User: I want to learn what makes a nanobody better against one target, holo-[acyl-carrier-protein] synthase from Candidatus Ornithospirochaeta, whose sequence here may be a single domain. Numbers run straight along each chain as shown, not by an antibody scheme.
Target: MIHGIGVDVALAPRFEEMEESLLEKMFTEKEIINAPSSRQSEYFASRFAAKEAFAKALGTGIRGFSLLDITIEENEAGKPYFALSGRAADAAAGLKLNLSISHDGGICIAMVTAEYEK
Starting nanobody: QVQLVESGGGSVQAGGSLRLSCAASGSTDLIYYMGWFRQAPGKEREGVAALDTLFGSTYYADSVKGRFTVSLDNAKNTVYLQMNSLKPEDTALYYCAAGRWFSTAGLLPESYDYWGQGTQVTVSA

In silico complex, binder last:
């Protein structure tokens, strides 16, 4: 049964000239170290959209949180998933999260579903 | 762990201008929103103007649009409120507030975690 759905869109150009100190407020060390050598703005935009979509999927189940409580990782097939800590982990307790990311033409979209675990 | 210090309040005649400042210190890496709220005697605290510290997106109450401007100096962790064309109705105690990330924090006081002590703004007719 679906608990909630969240969708967010982020624009890659917004991340092209971002100061490192601002990136460090939005992305975990793991996310920054794992950033690709090319298309970095698209990589960061998609991860920001995923974190926003996460919050939207949880709705009123989450209040103010640190963006650093959420890390987007990839499995062996390259599929993104959430690694959570802090308030983000607490809010997601008992839920199964599914994440999908797509991008084209400098537009990045993320969709998150939160399902009750049986 | 976040401290907010307001300054710049005072008295002015209607039509005048004031600029408020709010400096944040302490664990400022937790701050994703900064904004201004006000409370007049006998009234509820209301949102005035706010911005996020990442992209600089701004939010204004309808009653102040076109007259007030919120801005941020990220290097100093300082938010400003430029108040122009002041009216007697703008008389209030003005509070600086800061909060963690929440997609629609905007002008909702319950979304803000840290509060200053307030600075008085008085606008005489």
């Amino acid at each position: 049964m679906i608990h909630g759905i969240g969708v967010d869109v982020a624009l890659a150009p917004r991340f092209e000239e971002m100061e490192e100190s601002l990136l460090e407020k939005m992305f975990t060390e793991k996310e920054i170290i794992n950033a690709p050598s090319s298309r970095q703005s698209e990589y960061f935009a998609s991860r920001f959209a995923a974190k926003e979509a996460f919050a939207k999927a949880l709705g009123t189940g989450i209040r103010g949180f640190s963006l650093l409580d959420i890390t987007i990782e990839e499995n062996e097939a390259g599929k993104p998933y959430f690694a959570l800590s802090g308030r983000a982990a607490d809010a997601a307790a008992g839920l199964k999260l599914n994440l999908s990311i797509s991008h084209d033409g400098g537009i990045c979209i993320a969709m998150v579903t939160a399902e009750y675990e049986k | 762990q976040v401290q907010l210090v307001e300054s710049g309040g005072g008295s002015v005649q209607a039509g005048g201008s004031l600029r408020l400042s709010c400096a944040a210190s302490g664990s400022t890496d937790l701050i994703y929103y900064m904004g201004w709220f006000r409370q007049a005697p006998g009234k509820e605290r209301e949102g005035v103007a706010a911005l996020d510290t990442l992209f600089g997106s701004t939010y204004y109450a309808d009653s102040v649009k076109g007259r007030f401007t919120v801005s941020l100096d990220n290097a100093k962790n300082t938010v400003y409120l430029q108040m122009n064309s002041l009216k007697p109705e703008d008389t209030a105690l003005y509070y600086c507030a800061a909060g963690r990330w929440f997609s629609t924090a905007g002008l909702l006081p319950e979304s803000y975690d840290y509060w200053g002590q307030g600075t008085q703004v008085t606008v005489s007719a």
How does the starting design sit?

Reply: Remember first that the structures and the changes in binding are both a computer model's predictions, not observations. In the model, all three CDR loops touch the target. In CDR1, I31's backbone hydrogen-bonds to the target's K25, while Y32's side chain hydrogen-bonds to the backbone of target K25 and L67. In CDR2, T53 hydrogen-bonds to K25, L54 packs against M26, and F55 lies on R14 and F48. In CDR3, W101 packs among target F48, E52, F65 and L67, and F102 rests on R63. R100 lies close to the target's R87, an unhelpful pairing of like charges. This design is the first parent.

User: Round 1 makes T104I+A105L, two neighbors in CDR3. What happens?

Reply: T104I+A105L is neutral in the calculation, so the parent stays. Neither residue has a steady target contact before or after. The likely reason is simply that added nonpolar bulk does little where it meets nothing.

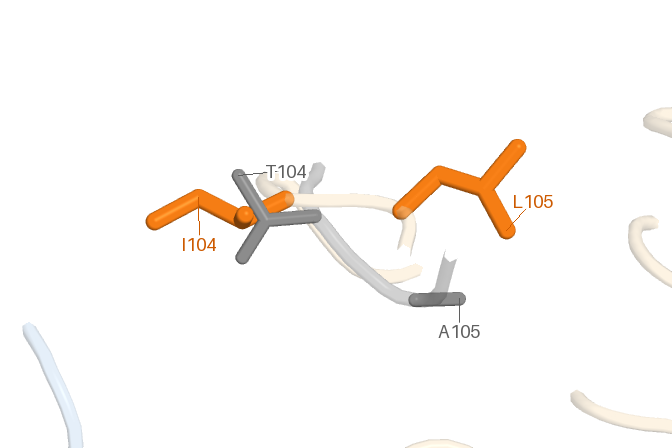
T104I and A105L in CDR3, old side chains gray and new ones orange, with no target residue close enough to be drawn in blue. Throughout, dashed lines are the polar contacts of just the one model drawn; a bond that most other predictions lack is treated as absent in the text.

User: Round 2 takes the same parent and makes D52F+F55L in CDR2 with S103V in CDR3. How does that fare?

Reply: D52F+F55L+S103V is strongly favored by the calculation and becomes the new parent. D52 touches nothing steadily, whereas F52 packs on the target's F48. L55 gives up packing on R14 but gains a backbone hydrogen bond to it, and reaches F15 and M26 while keeping F48. V103 only grazes G61, I62 and G64.

The whole pose shifts too. W101 now reaches G64 and R87, and L54 adds K25, while I31 and T53 lose their hydrogen bonds to K25. A plausible reason is that nonpolar side chains suit this greasy patch better than an aspartate does, but the three mutations can't be credited separately.

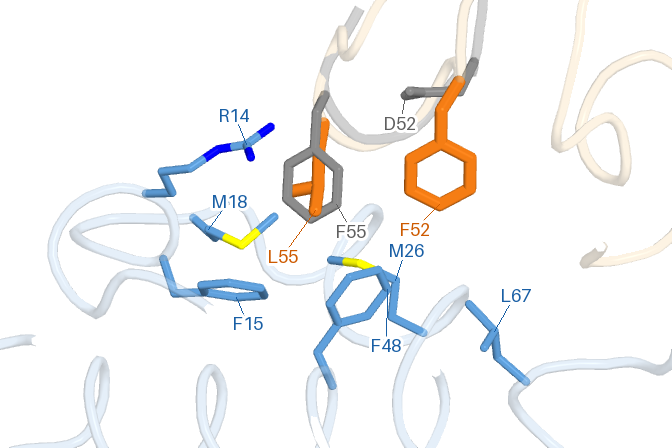
D52F and F55L beside target residues R14, F15, M18, M26, F48 and L67.

User: From that new parent, round 3 makes L55M in CDR2 and F102T+S111W in CDR3. What is the result?

Reply: The predicted effect of L55M+F102T+S111W is strongly negative, and the parent stays. In the parent, F102 packs on target F48, E52, F65 and L67 and pairs backbone to backbone with F65. T102 keeps only L67. M55 holds the backbone bond to R14 but loses F48, and W111 swaps a hydrogen bond to the backbone of I62 for packing on G59 and T60. Threonine is probably too small and polar to fill F102's place, though the pose also shifts and the blame may be shared.

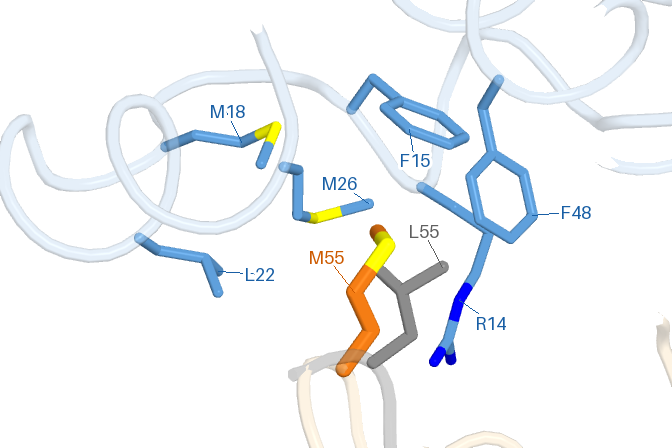
L55M beside target residues R14, F15, M18, L22, M26 and F48.

User: Round 4 makes F52V in CDR2 and W101Q+T104H in CDR3. Does the calculation like it?

Reply: No, F52V+W101Q+T104H is heavily disfavored by the calculation, so the parent is unchanged. The parent's F52 packs on target F48, W101 on G64, F65 and R87, and T104 on A55 and K56. The model finds no reliable placement for the variant, so there are no new contacts to read. Losing two aromatic side chains at once is a reasonable suspect.

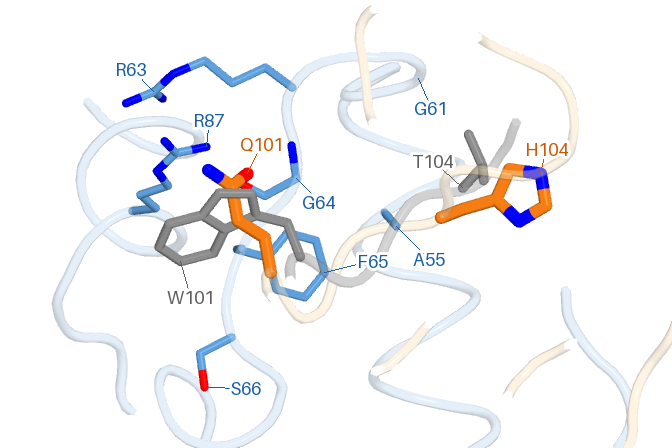
W101Q and T104H, laid onto the earlier design's pose, near target residues A55, G61, R63, G64, F65, S66 and R87.

User: Round 5 makes L54E in CDR2 and A105T in CDR3. Which way does it go?

Reply: L54E+A105T is disfavored by the calculation, and the parent carries on. On paper E54 looks good: it still packs on the target's K25 and M26 and adds a salt bridge to K25. T105 merely loses a light touch on G61. Perhaps the gain in charge pairing doesn't repay placing a charged group against nonpolar M26.

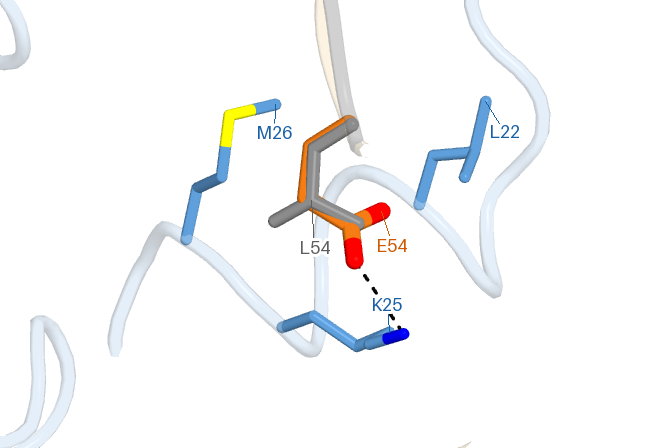
L54E beside target residues L22, K25 and M26.

User: Round 6 makes L55T in CDR2 and L108P in CDR3. What does the model say?

Reply: The predicted effect of L55T+L108P is strongly negative; the parent holds. L55 packs on target F15, M26 and F48, and L108 on I62. The variant has no dependable pose, so its contacts explain nothing directly. Threonine's smaller, more polar side chain may suit the pocket around L55 poorly, but L108P could matter as much.

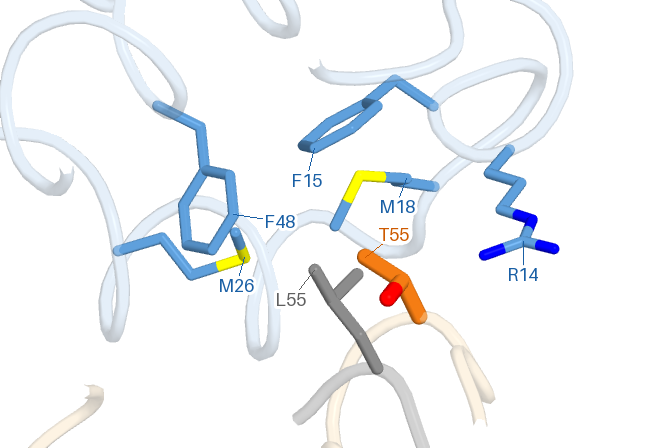
L55T beside target residues R14, F15, M18, M26 and F48.

User: Round 7 makes Y32L in CDR1 and L55Y in CDR2. How does the pair do?

Reply: Y32L+L55Y is strongly disfavored by the calculation, leaving the parent in place. L32 has no steady contact, so Y32's hydrogen bonds to the backbone of target K25 and L67 disappear. Y55 finds a new one, to the backbone of L11, and packs on R14, F15 and F48, but leaves M26. Elsewhere, F102 trades F48 for K51 and S111 drops its bond to I62. Part of the loss probably comes from leucine having no polar group to replace tyrosine's.

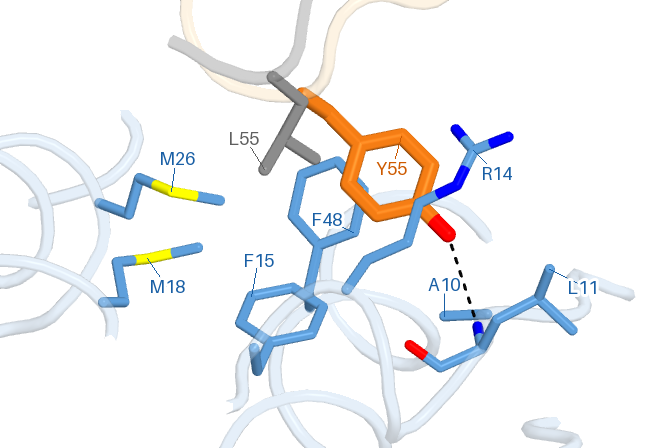
L55Y beside target residues A10, L11, R14, F15, M18, M26 and F48.

User: Round 8 makes F52Y+L55F, both in CDR2. What is the verdict?

Reply: A large negative effect is predicted for F52Y+L55F, and the parent remains. F52 packs on target F48, and L55 on F15, M26 and F48. Both replacements are still aromatic, yet the model can't place the variant with any certainty. Tyrosine's added polar group may sit badly among nonpolar neighbors, but the contacts don't settle it.

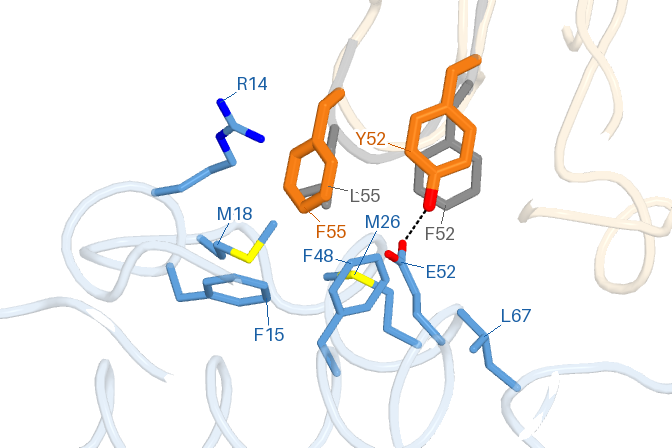
F52Y and L55F beside target residues R14, F15, M18, M26, F48, E52 and L67.

User: Round 9 makes L55W in CDR2 with T104N+S111K in CDR3. Better or worse?

Reply: Worse: L55W+T104N+S111K is disfavored by the calculation, and the parent stands. W55 packs on all of L55's target neighbors and R14 as well, but the backbone bond to R14 is gone. N104 loses A55 and K56, and K111 swaps its hydrogen bond to I62's backbone for a faint touch on T60 and R63. The pose shifts, and R100 again nears the target's R87. That like-charge approach may contribute.

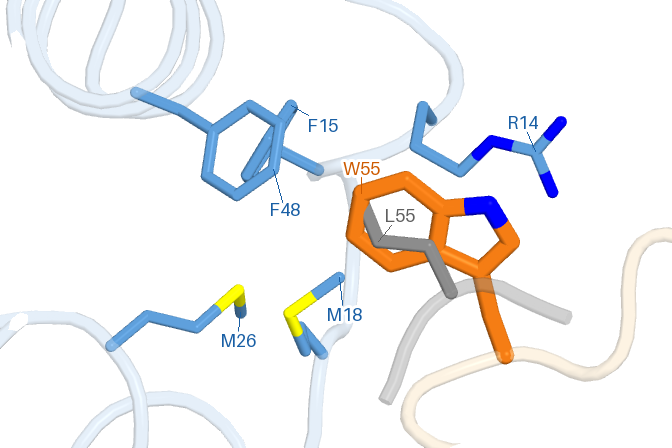
L55W beside target residues R14, F15, M18, M26 and F48.

User: Round 10 makes D29W in CDR1 and W101Y+F102V in CDR3. What is predicted?

Reply: D29W+W101Y+F102V is strongly disfavored by the calculation; no change of parent. D29 only brushes target K25, but W101 packs on G64, F65 and R87, and F102 on F48, E52, F65 and L67. The variant's pose is unreliable, so the cause stays open. Valine's smaller side chain probably covers less of the surface than phenylalanine's.

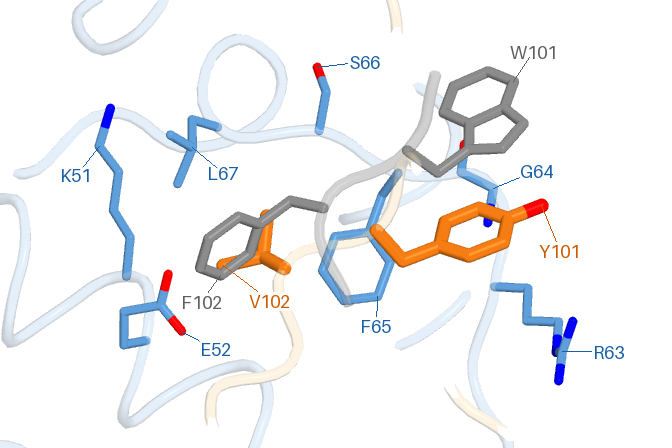
W101Y and F102V beside target residues K51, E52, R63, G64, F65, S66 and L67.

User: Round 11 makes Y32V in CDR1 and L54V+S57W in CDR2. Where does that land?

Reply: The predicted effect of Y32V+L54V+S57W is strongly negative, so the parent is kept. V54 still packs on target K25 and M26, and W57 even gains R14 and F48. However, V32 touches nothing steadily, and L55's backbone bond to R14 is lost. As valine can't make tyrosine's side-chain hydrogen bonds, residue 32 is a likely contributor.

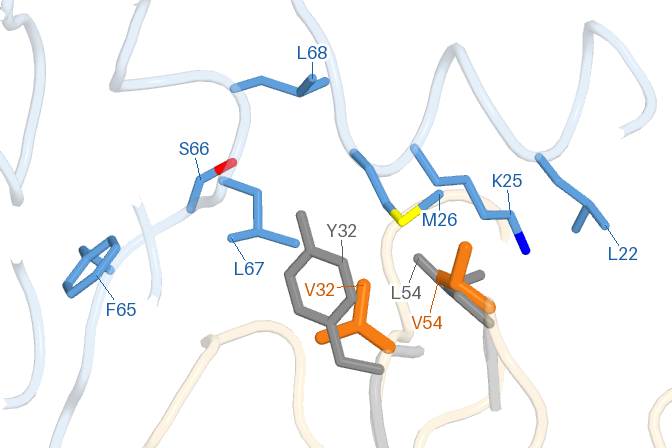
Y32V and L54V beside target residues L22, K25, M26, F65, S66, L67 and L68.

User: Round 12 makes L54I+L55T in CDR2 and W101Y in CDR3. How does it rank?

Reply: L54I+L55T+W101Y is disfavored by the calculation, and the parent survives. Y101 keeps W101's target neighbors, G64, F65 and R87, and I54 adds M18 to K25 and M26. T55 is the visible loss: it packs only on R14, without F15, M26 or F48. Its smaller, more polar side chain probably fits that greasy spot less well.

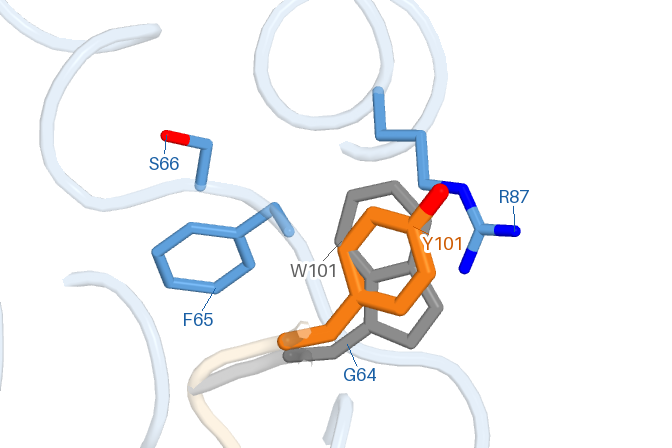
W101Y beside target residues G64, F65, S66 and R87.

User: Round 13 makes L54H in CDR2 and F102R+S111A in CDR3. What follows?

Reply: L54H+F102R+S111A is heavily disfavored by the calculation; the parent stays put. It replaces L54, which packs on target K25 and M26, F102 with its broad packing, and S111, which bonds to the backbone of I62. No trustworthy pose emerges. Arginine's charge is likely a poor match for the nonpolar F48, F65 and L67 near residue 102.

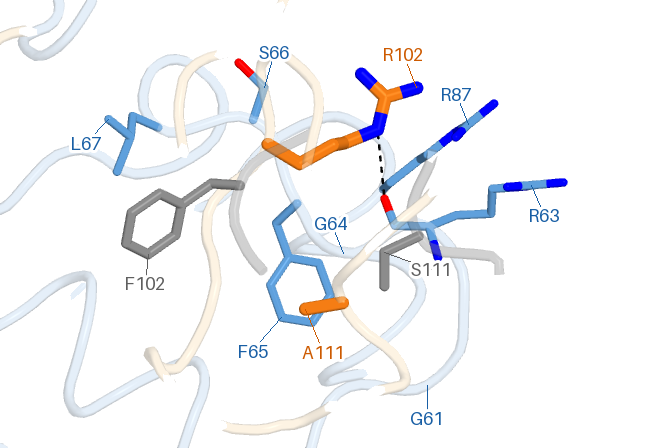
F102R and S111A beside target residues G61, R63, G64, F65, S66, L67 and R87.

User: Round 14 makes D29K in CDR1, L54E in CDR2 and F102L in CDR3. And the outcome?

Reply: A strongly negative effect is predicted for D29K+L54E+F102L, and the parent is retained. D29 grazes target K25, so K29 would bring a positive charge toward another one, a possible cause of trouble. F102L keeps a nonpolar side chain but loses the aromatic ring. With no settled pose, the contacts can't apportion the loss.

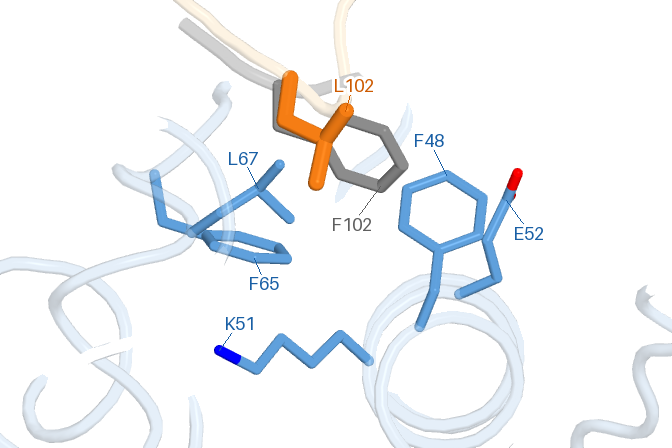
F102L, laid onto the earlier design's pose, near target residues F48, K51, E52, F65 and L67.

User: Round 15 makes Y32F in CDR1 and S111K in CDR3. What does the calculation give?

Reply: Y32F+S111K is strongly disfavored by the calculation, with the parent unchanged. Phenylalanine keeps tyrosine's ring but lacks the hydroxyl, so it can't make Y32's hydrogen bonds to the backbone of target K25 and L67. That may well hurt, though S111K also removes a serine that bonds to I62's backbone, and the model gives no firm pose.

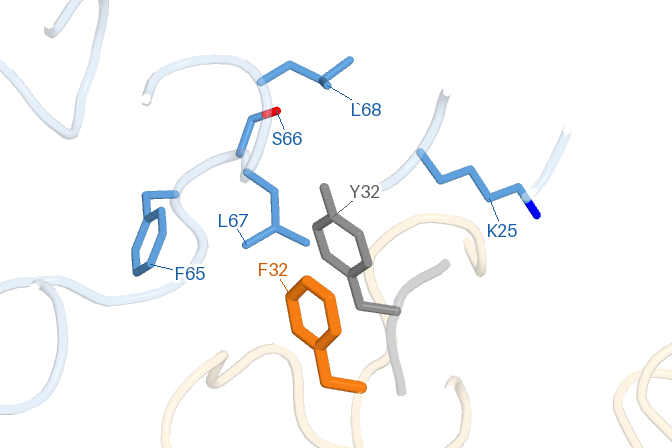
Y32F beside target residues K25, F65, S66, L67 and L68.

User: Round 16 makes F52R+L55I in CDR2 and L108M in CDR3. Is it favored?

Reply: It isn't: the predicted effect of F52R+L55I+L108M is strongly negative, and the parent persists. L55I and L108M are mild swaps between nonpolar side chains, while F52R puts a charge where a ring packs on target F48. The arginine is the likelier problem, but the variant's placement is too uncertain to show it.

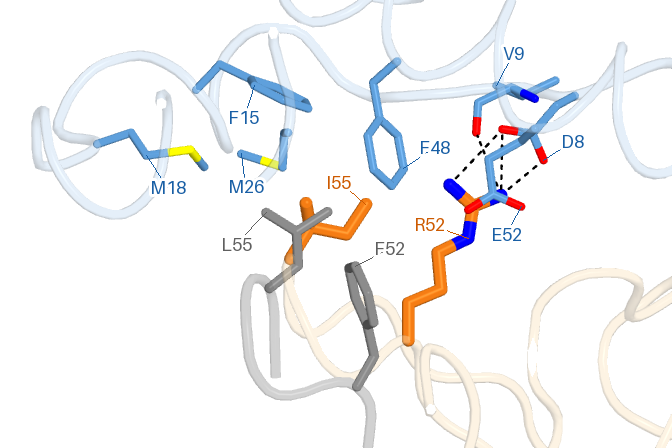
F52R and L55I beside target residues D8, V9, F15, M18, M26, F48 and E52.

User: Round 17 makes D29T in CDR1, L54M in CDR2 and S111W in CDR3. What comes out?

Reply: D29T+L54M+S111W is disfavored by the calculation, so the parent remains. The contacts don't explain why. M54 keeps target K25 and M26 and adds L22, T29 still only brushes K25, and Y32 gains a hydrogen bond to S66. W111 packs on I62 and R63 but gives up S111's hydrogen bond, which may be part of the cost.

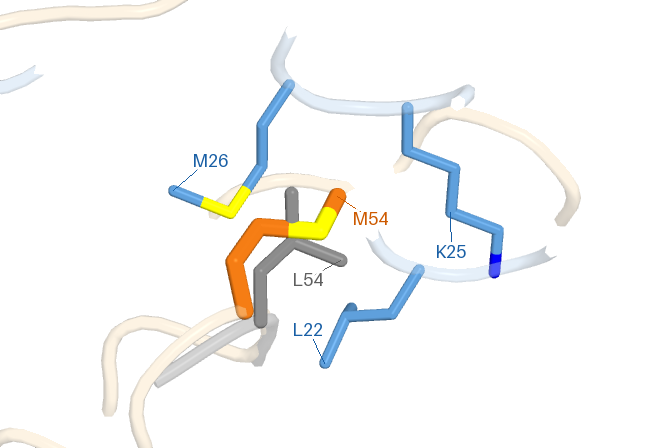
L54M beside target residues L22, K25 and M26.

User: Round 18 makes T104I+G106P, both in CDR3. What happens to the parent?

Reply: T104I+G106P is favored by the calculation, a plain gain, and becomes the new parent. I104 keeps T104's packing on target A55 and K56 and adds G61. P106 has no steady contact, and S111 loses its hydrogen bond to I62's backbone. The larger nonpolar side chain probably suits this spot, which residue 104 doesn't reach in round 1. Proline may also stiffen the loop, so credit stays shared.

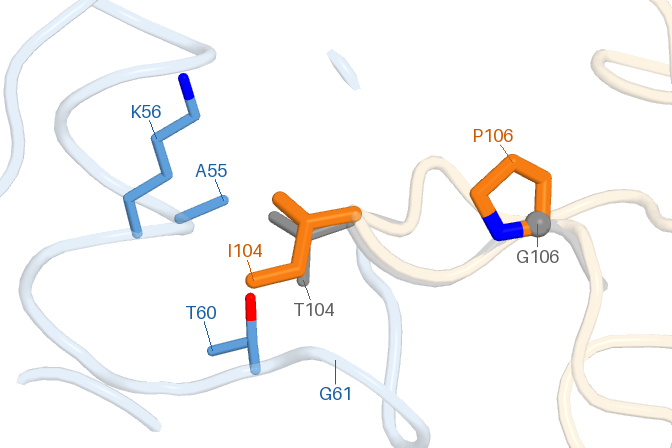
T104I and G106P beside target residues A55, K56, T60 and G61.

User: Which design is the best overall, and what does this target want from a binder?

Reply: The best is the round 18 design, which carries D52F, F55L, S103V, T104I and G106P, and is strongly favored over the start by the calculation.
Final nanobody: QVQLVESGGGSVQAGGSLRLSCAASGSTDLIYYMGWFRQAPGKEREGVAALFTLLGSTYYADSVKGRFTVSLDNAKNTVYLQMNSLKPEDTALYYCAAGRWFVIAPLLPESYDYWGQGTQVTVSA

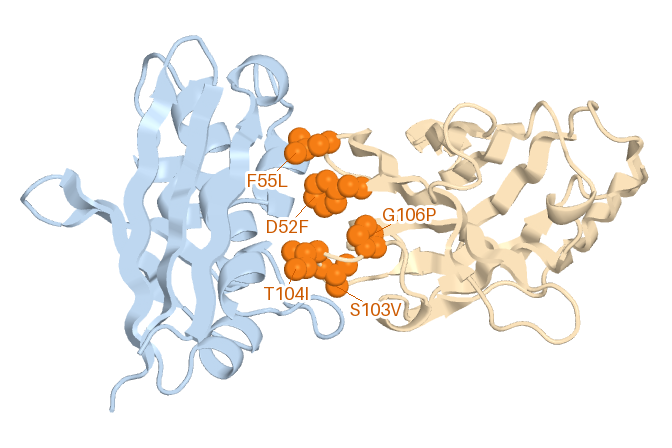
The whole final complex, target pale blue and binder pale orange, with the side chains that differ from the start as orange spheres.

The predictions favor a mostly nonpolar surface with a few well-placed polar contacts. In CDR2, they favor phenylalanine at 52, against the target's F48; valine, tyrosine and arginine all appear in disfavored rounds. Leucine is the best seen at 54, over L22, K25 and M26, and at 55, over F15, M26 and F48. At 54, even a salt bridge to K25 doesn't rescue glutamate. At 55, smaller, larger and more polar choices all come out behind, always alongside other mutations.

In CDR1, the predictions favor tyrosine at 32, whose side chain bonds to the backbone of K25 and L67. Leucine, valine and phenylalanine, which can't do this, all sit in strongly disfavored rounds.

In CDR3, they favor tryptophan at 101, against G64, F65 and R87, and phenylalanine at 102, across F48, E52, F65 and L67. At 104, isoleucine over A55, K56 and G61 looks good once the pose brings it there, whereas histidine and asparagine appear in losing rounds. The hydrogen bond from S111 seems dispensable, since the best design lacks it, yet no replacement tried at 111 comes out ahead.

What the predictions advise against is putting charge or small polar groups into the greasy patch, and counting contacts as proof: rounds 5 and 17 gain some and still fall behind. Because every round combines mutations, these are leanings for each position, not isolated effects.